Side-chain replacements in a nanobody against Rv3198A

The surface that this nanobody covered on Rv3198A, a putative glutaredoxin from Mycobacterium tuberculosis, combined the C-terminal helix, the N-terminal strand and a nearby loop bearing an arginine. Much of it was nonpolar, with a few charged side chains alongside.

Target sequence: MITAALTIYTTSWCGYCLRLKTALTANRIAYDEVDIEHNRAAAEFVGSVNGGNRTVPTVKFADGSTLTNPSADEVKAKLVKIAG

Starting nanobody sequence: ELQLVESGGGLVQAGGSLTVSCAASGFTSSIVAMGWSRQAPGKERELVAMIFDDGFIVYADTVEGRFTISRDNAKNTLYLQMNSLKPEDTAMYYCVAIARSGPYSGGRLLYYWGQGTQVTVSG

A model of the two together, with the target as the first chain:
């Protein structure tokens, strides 16, 4: 059984990031957070999945797949897809 | 530890209906979502349906309109009402839960599985 949670890549002040984190917390969905402003490897990873852009929020799932700027419902649908 | 026990499987004729149930016990407060997955012999497991605490529901395209997922939170019991059953619905049906790994809201998400209940649809 995979034990890894979601990882959300953010910056220190990101309106979309705050909105997503607030919605996930309200749904009791646990996640790890990585601030890409202070983590060059994370920033490079985010760029690599976004065509060179360091777009946040970027969400990484336990299977290594990502969603860029997803809604909470899109995150939930992906968690379901991974369950199957 | 969270435990999931399925029941209600059986033999049913094509076009018929059947309800399967899943009873959750243990750290049930950690559950974020519950659902059903199924596996036919020689095939990969596939998601059937999942319901989240806020009522958000996902169905597989193959069952949408025929199956209804519901949850009785007071009894920690999940149901799948299966109507208009087809021989291709024959499978082992597994209860699955997405839950936090710790006793508080900050834990990691884990997937928990039951032992399964067999549904056989004869044509």
């Amino acid at each position: 059984m995979i034990t890894a949670a979601l990882t959300i890549y953010t910056t220190s002040w990101c309106g979309y990031c705050l909105r997503l984190k607030t919605a996930l917390t309200a749904n009791r969905i646990a996640y790890d957070e990585v601030d890409i402003e202070h983590n060059r490897a994370a920033a490079e990873f985010v760029g690599s999945v976004n065509g060179g852009n360091r777009t946040v929020p970027t969400v990484k799932f336990a299977d290594g797949s990502t969603l860029t700027n997803p809604s909470a419902d899109e995150v939930k649908a992906k968690l379901v897809k991974i369950a199957g | 530890e969270l435990q999931l026990v399925e029941s209600g499987g059986g033999l049913v004729q094509a076009g018929g209906s059947l309800t399967v149930s899943c009873a959750a016990s243990g750290f049930t407060s950690s559950i974020v979502a519950m659902g059903w997955s199924r596996q036919a012999p020689g095939k990969e497991r596939e998601l059937v349906a999942m319901i989240f605490d806020d009522g958000f529901i996902v169905y597989a395209d193959t069952v949408e309109g025929r199956f209804t997922i519901s949850r009785d939170n007071a009894k920690n019991t999940l149901y799948l009402q299966m109507n208009s059953l087809k021989p291709e619905d024959t499978a082992m049906y597994y209860c699955v839960a997405i839950a936090r790994s710790g006793p508080y809201s900050g834990g990691r998400l884990l997937y928990y599985w039951g032992q399964g209940t067999q549904v056989t649809v004869s044509g």

Residues are numbered sequentially along each chain, not by an antibody scheme. At the start, the binder's CDR1 lay against target Arg28, its CDR2 and framework covered the target helix around Lys76 and Val80, and its CDR3 reached from that helix to the strand. All the structures were predicted by computer, and every effect was calculated from their interfaces rather than measured. Each mutant was built on and compared with the current lead, meaning the best design up to that point.

1. We begin in CDR3 with L110Q, which replaced a leucine resting on target Thr3. The replacement was predicted to be neutral, and the starting design remained the current lead. The mutant could not be placed reliably on the target, so what the glutamine touched was unknown.

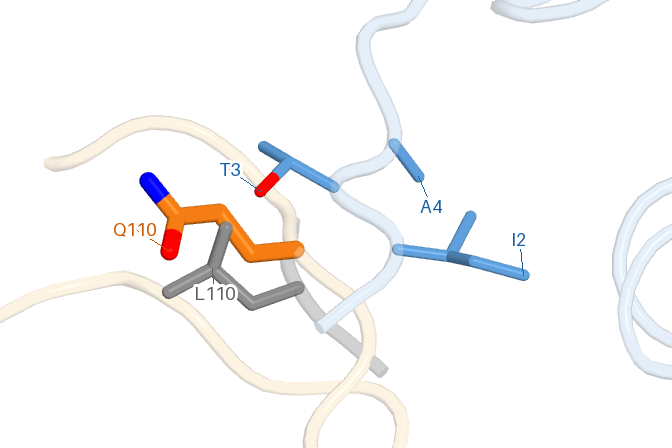
L110Q is shown near target Ile2, Thr3 and Ala4, with the old side chain in gray, the new one in orange and the target's residues in blue. These views use one predicted model apiece and draw its polar contacts as dashes; only those that persist from model to model count as bonds in the text.

2. V32A shortened a CDR1 valine that leaned on target Arg28. The modelled interaction got weaker, and the valine stayed. Losing two methyl groups may have loosened the fit in this background, but there was no dependable pose to check that against.

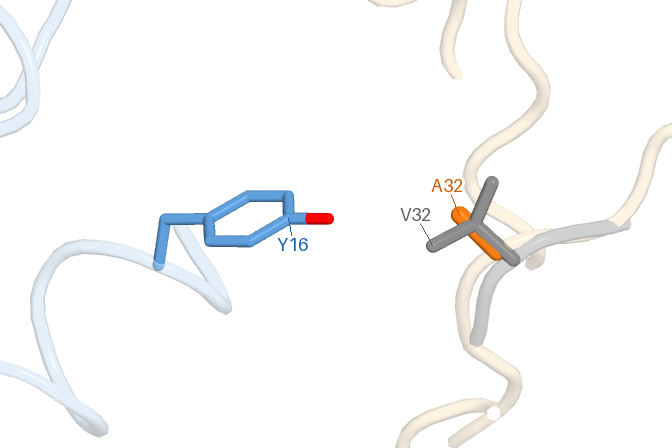
V32A is shown with target Tyr16, the old binder overlaid on the new pose.

3. In CDR2, D53S removed an aspartate that formed a salt bridge with target Arg28. Predicted binding was about the same, and the serine was not kept. The mutant's placement was uncertain, though the result suggested that this salt bridge contributed little overall.

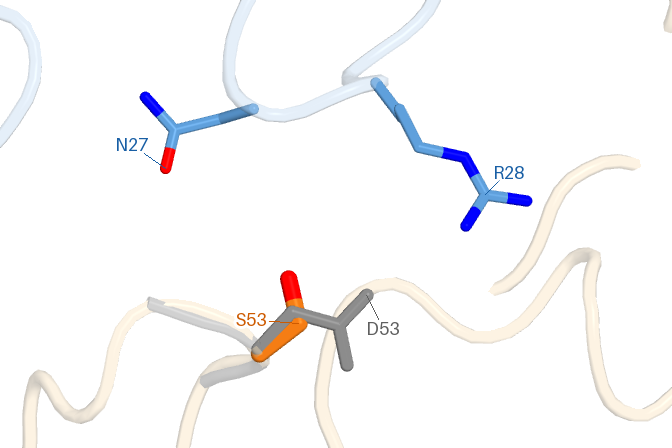
D53S is shown beside target Asn27 and Arg28.

4. G106M added a long side chain at a CDR3 glycine that had no consistent contact with the target. This mutant was a poorer predicted binder and was set aside. It gave no trustworthy pose. Glycine allows backbone shapes that other residues resist, so methionine may have disturbed the loop.

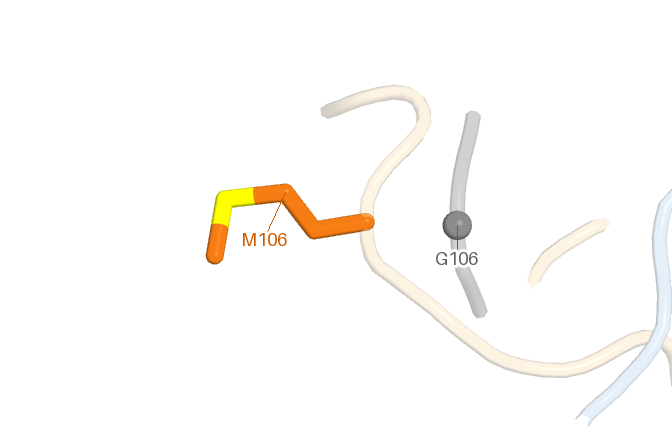
G106M is shown with the old binder overlaid on the new pose and no target residue near enough to draw.

5. Y104F took the hydroxyl off a CDR3 tyrosine that also lacked a regular partner on the target. The modelled interaction held level, leaving the current lead in place. Phenylalanine found no lasting contact either. Elsewhere, binder Arg108 met target Ala4 and binder Leu109 gained packing and a backbone hydrogen bond with target Ala5, without net benefit.

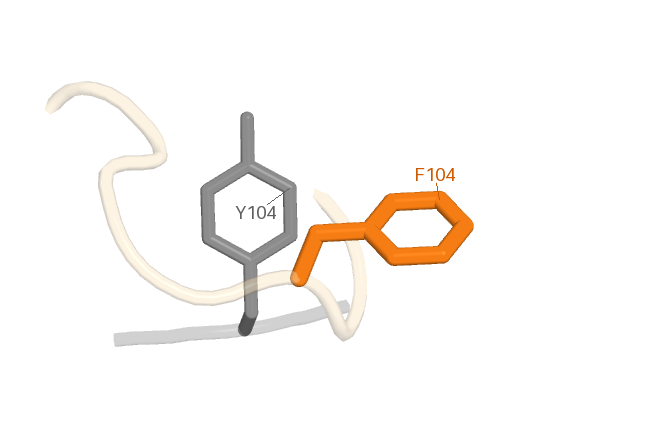
Y104F is shown with no target residue close enough to draw.

6. D53N exchanged the aspartate paired with target Arg28 for its uncharged amide. It was predicted to strengthen binding slightly, and this mutant became the current lead. The asparagine only grazed target Asn27 and Arg28. Binder Arg100 was no longer close to the like charge of Arg28 and settled on target Ala30, while binder Leu109 met target Ile29 and binder Ile31 lost its backbone hydrogen bond to Arg28. Since serine had also removed the charge without helping, the small gain may have come from these rearrangements.

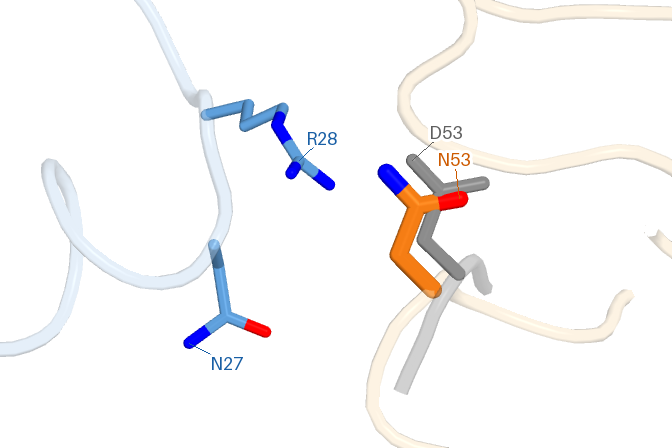
D53N is shown beside target Asn27 and Arg28.

7. R108W put tryptophan in place of a CDR3 arginine that, in the current lead, just brushed target Thr3, Ala4 and Ala30. The mutant was neither a better nor a poorer predicted binder, so arginine stayed. The ring lay on Thr3, and binder Ile31 and Arg100 gained hydrogen bonds to target Arg28, but binder Leu110 lost target Met1. These changes may have offset one another.

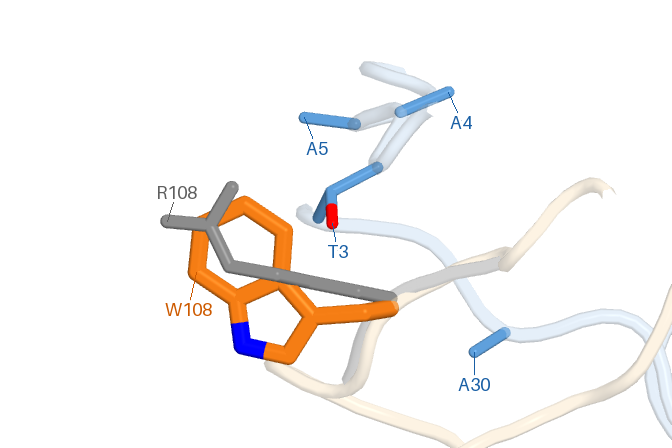
R108W is shown among target Thr3, Ala4, Ala5 and Ala30.

8. Y104F came up again, with the tyrosine now lying against target Thr25 and Arg28 and sharing a backbone hydrogen bond with target Tyr31. The replacement was predicted to be neutral and was not carried forward. Phenylalanine preserved all of those contacts, which suggested that the hydroxyl was dispensable.

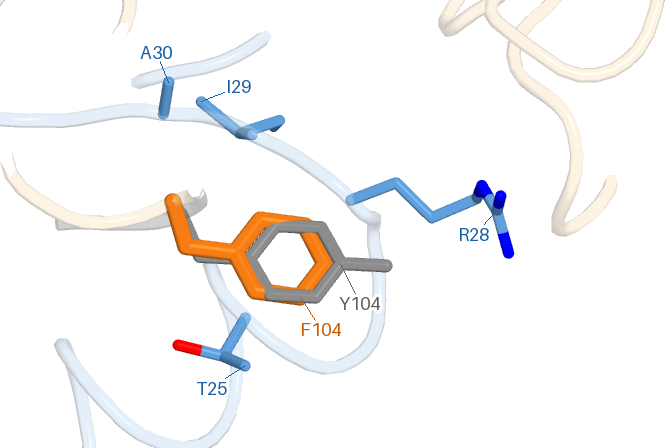
Y104F is shown with target Thr25, Arg28, Ile29 and Ala30.

9. Y112W enlarged a CDR3 aromatic residue that touched target Met1. Predicted binding hardly moved, and tyrosine was retained. Tryptophan touched the same methionine, apparently gaining little from its size. New hydrogen bonds to target Arg28 and Asp32 came with lost packing by binder Val32 and Tyr104.

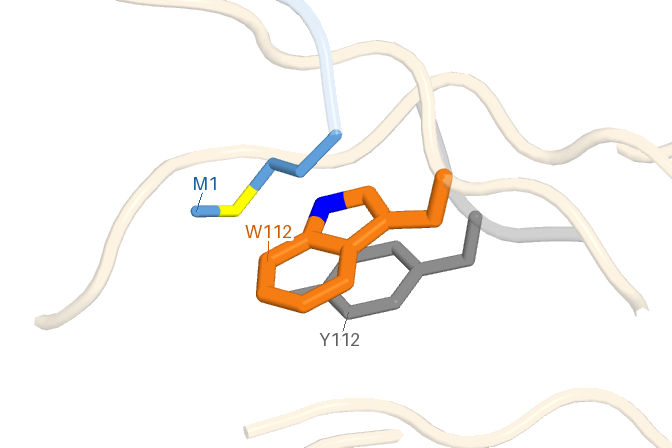
Y112W is shown next to target Met1.

10. L110Y introduced an aromatic ring where the binder's leucine sat against target Met1 and Thr3. The modelled interaction got much weaker, and the mutant was dropped. No reliable pose emerged, so a poor fit of the bulkier ring beside the target's N-terminus was only a possible explanation.

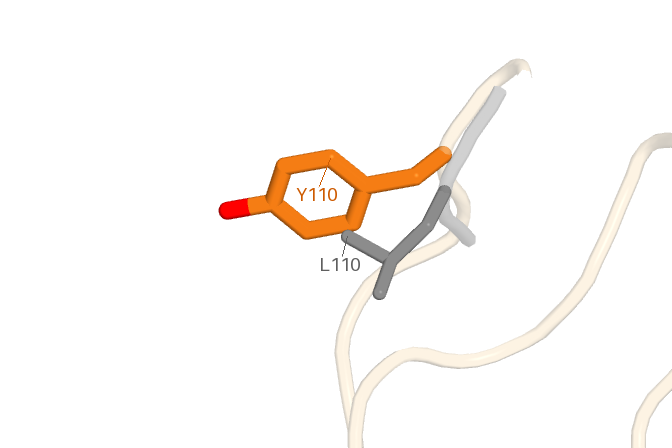
L110Y is shown with the old binder overlaid on the new pose and no target residue within drawing range.

11. L109I shifted the branch point of a CDR3 leucine that contacted target Ile29 and Leu79 and shared a backbone hydrogen bond with target Ala4. This was a better predicted binder, and it became the current lead. Isoleucine kept the hydrogen bond and Leu79, and traded Ile29 for packing against target Ala4 and Leu6. Binder Trp113 reached target Ile2 and binder Arg100 bonded to the backbone of target Arg28, although binder Leu110 left target Met1. Beta-branched residues favor an extended backbone, which probably suited pairing with the target's strand.

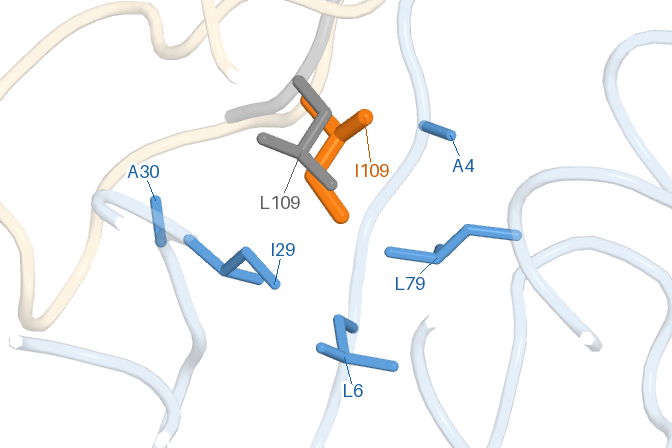
L109I is shown among target Ala4, Leu6, Ile29, Ala30 and Leu79.

12. Y111V replaced a CDR3 tyrosine that lay against target Ala4, Ile82 and Ala83, hydrogen-bonded to the backbone of target Leu79, and paired its own backbone with target Ile2. It was predicted to be strongly deleterious, and tyrosine stayed. The mutant's pose was unresolved. Valine also favors strands, but it was presumably too short to reach the helix, and it had no hydroxyl to offer.

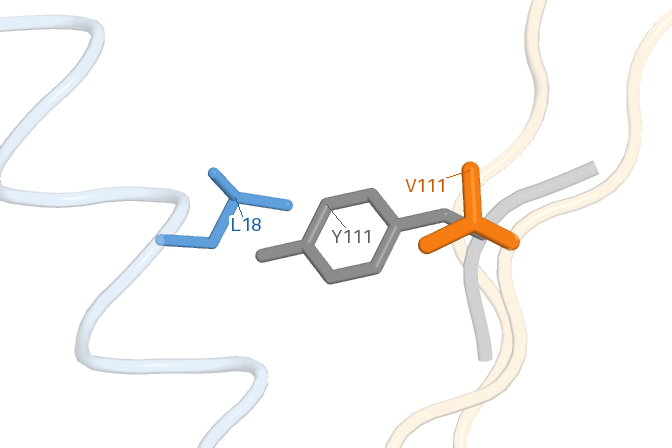
Y111V is shown with target Leu18, the old binder overlaid on the new pose.

13. I109E put a charge in place of the isoleucine nestled against target Ala4, Leu6 and Leu79. Predicted binding was about unchanged, and the current lead kept its isoleucine. The binder adopted a different pose, with glutamate touching and hydrogen-bonding to target Tyr16. The tie therefore gave no evidence that the original nonpolar site accepted a charge.

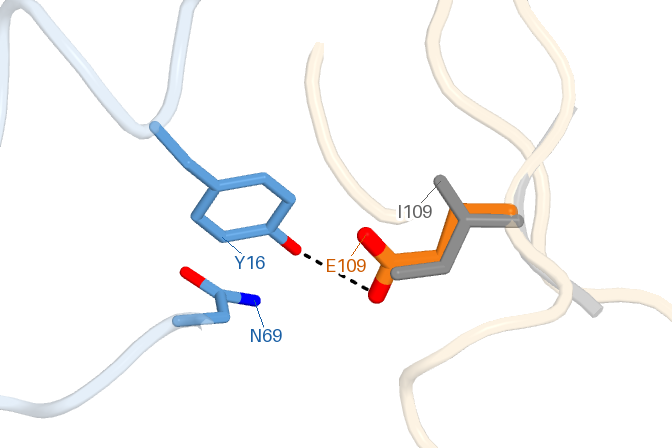
I109E is shown with target Tyr16 and Asn69, the old binder overlaid on the new pose.

14. D54N neutralized a CDR2 aspartate that formed a salt bridge with target Lys76 while sitting near the like charge of target Asp73. The replacement was predicted to weaken binding greatly and was rejected. The mutant could not be positioned with confidence, but the attraction to Lys76 had plausibly outweighed any repulsion from Asp73.

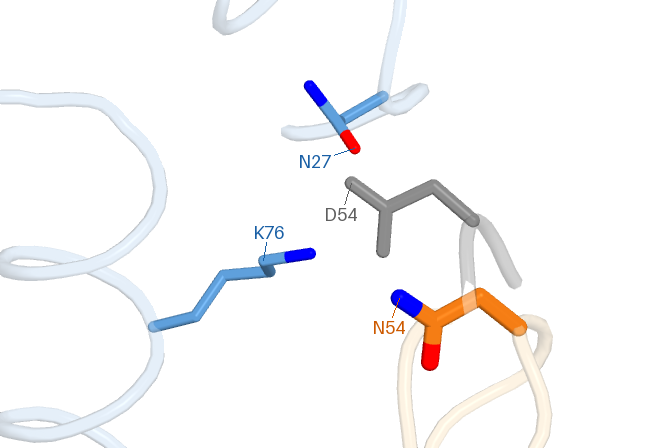
D54N is shown with target Asn27 and Lys76.

15. V32A was tried on the current lead, which carried D53N and L109I and whose valine touched target Arg28 and Ile29. The modelled interaction got stronger, making this mutant the current lead. Alanine still touched Arg28. Binder Asp54 met target Asn27 and binder Leu110 regained target Met1, while binder Arg100 lost its hydrogen bond to the Arg28 backbone. The smaller side chain may have let the binder settle more snugly, but given mutant 2, that seemed to depend on the intervening replacements.

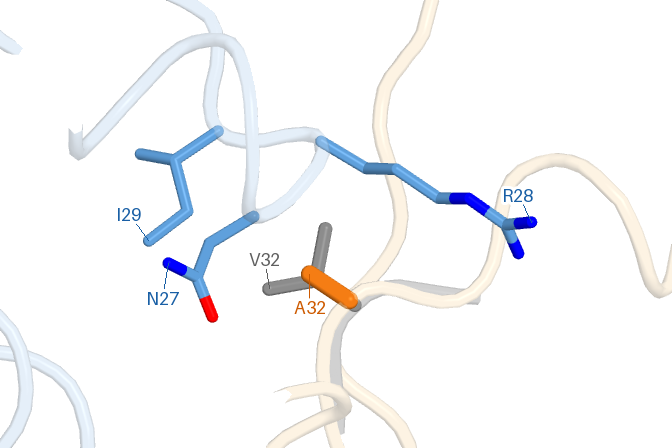
V32A is shown beside target Asn27, Arg28 and Ile29.

16. L110Q was repeated, with the leucine now resting on both target Met1 and Thr3. The result was a poorer predicted binder, so leucine remained. Glutamine kept both contacts, and binder Tyr104 gained hydrogen bonds to target Tyr31. However, binder Ile98 lost its packing against target Leu79, as did binder Arg100 against target Arg28 and Ala30. Those losses may explain why a replacement that had been neutral at the start carried a cost here.

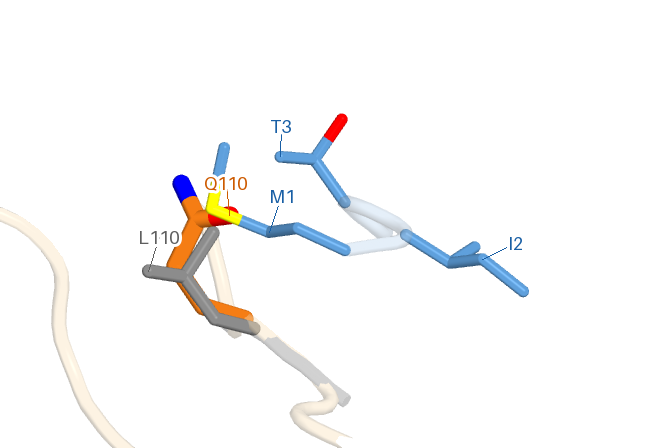
L110Q is shown beside target Met1, Ile2 and Thr3.

The best design overall was mutant 15, which combined V32A, D53N and L109I. It was a far better predicted binder than the starting nanobody, and its interface was modelled with moderate confidence.

Final nanobody sequence: ELQLVESGGGLVQAGGSLTVSCAASGFTSSIAAMGWSRQAPGKERELVAMIFNDGFIVYADTVEGRFTISRDNAKNTLYLQMNSLKPEDTAMYYCVAIARSGPYSGGRILYYWGQGTQVTVSG

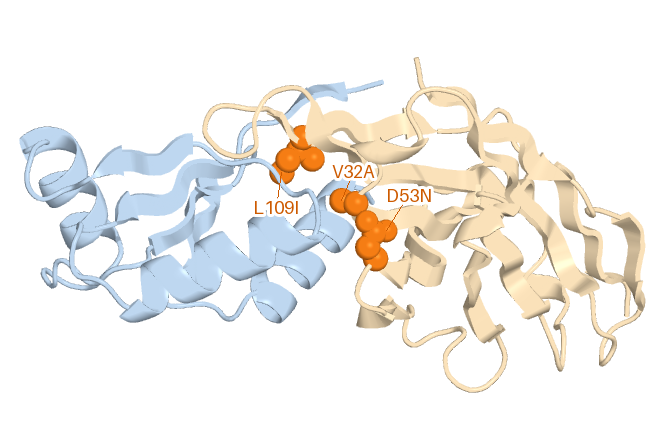
The whole final complex is shown with the target in pale blue, the binder in pale orange and the side chains changed by V32A, D53N and L109I as orange spheres.

So what did this target want from a binder? The predictions favored a CDR3 running along its N-terminal strand, with backbone hydrogen bonds from binder positions 109 and 111. They preferred isoleucine at 109 against target Leu6 and Leu79, leucine at 110 against target Met1 and Thr3, and tyrosine at 111 reaching across to the helix. On that helix, they favored a negative charge at binder position 54 facing target Lys76. The binder's nonpolar Leu47, Met50, Phe52 and Val58 surrounded target Val80, although none of them was varied.

Near target Arg28, the predictions leaned slightly toward asparagine at binder position 53, and favored a small alanine at 32 only in the later background. The replacements tried at binder positions 104, 108 and 112 made little difference. The predictions argued most strongly against neutralizing the binder's Asp54, shrinking its Tyr111 to valine or putting tyrosine at 110. They also disfavored glutamine at 110 in the final design and methionine at 106 in the starting one.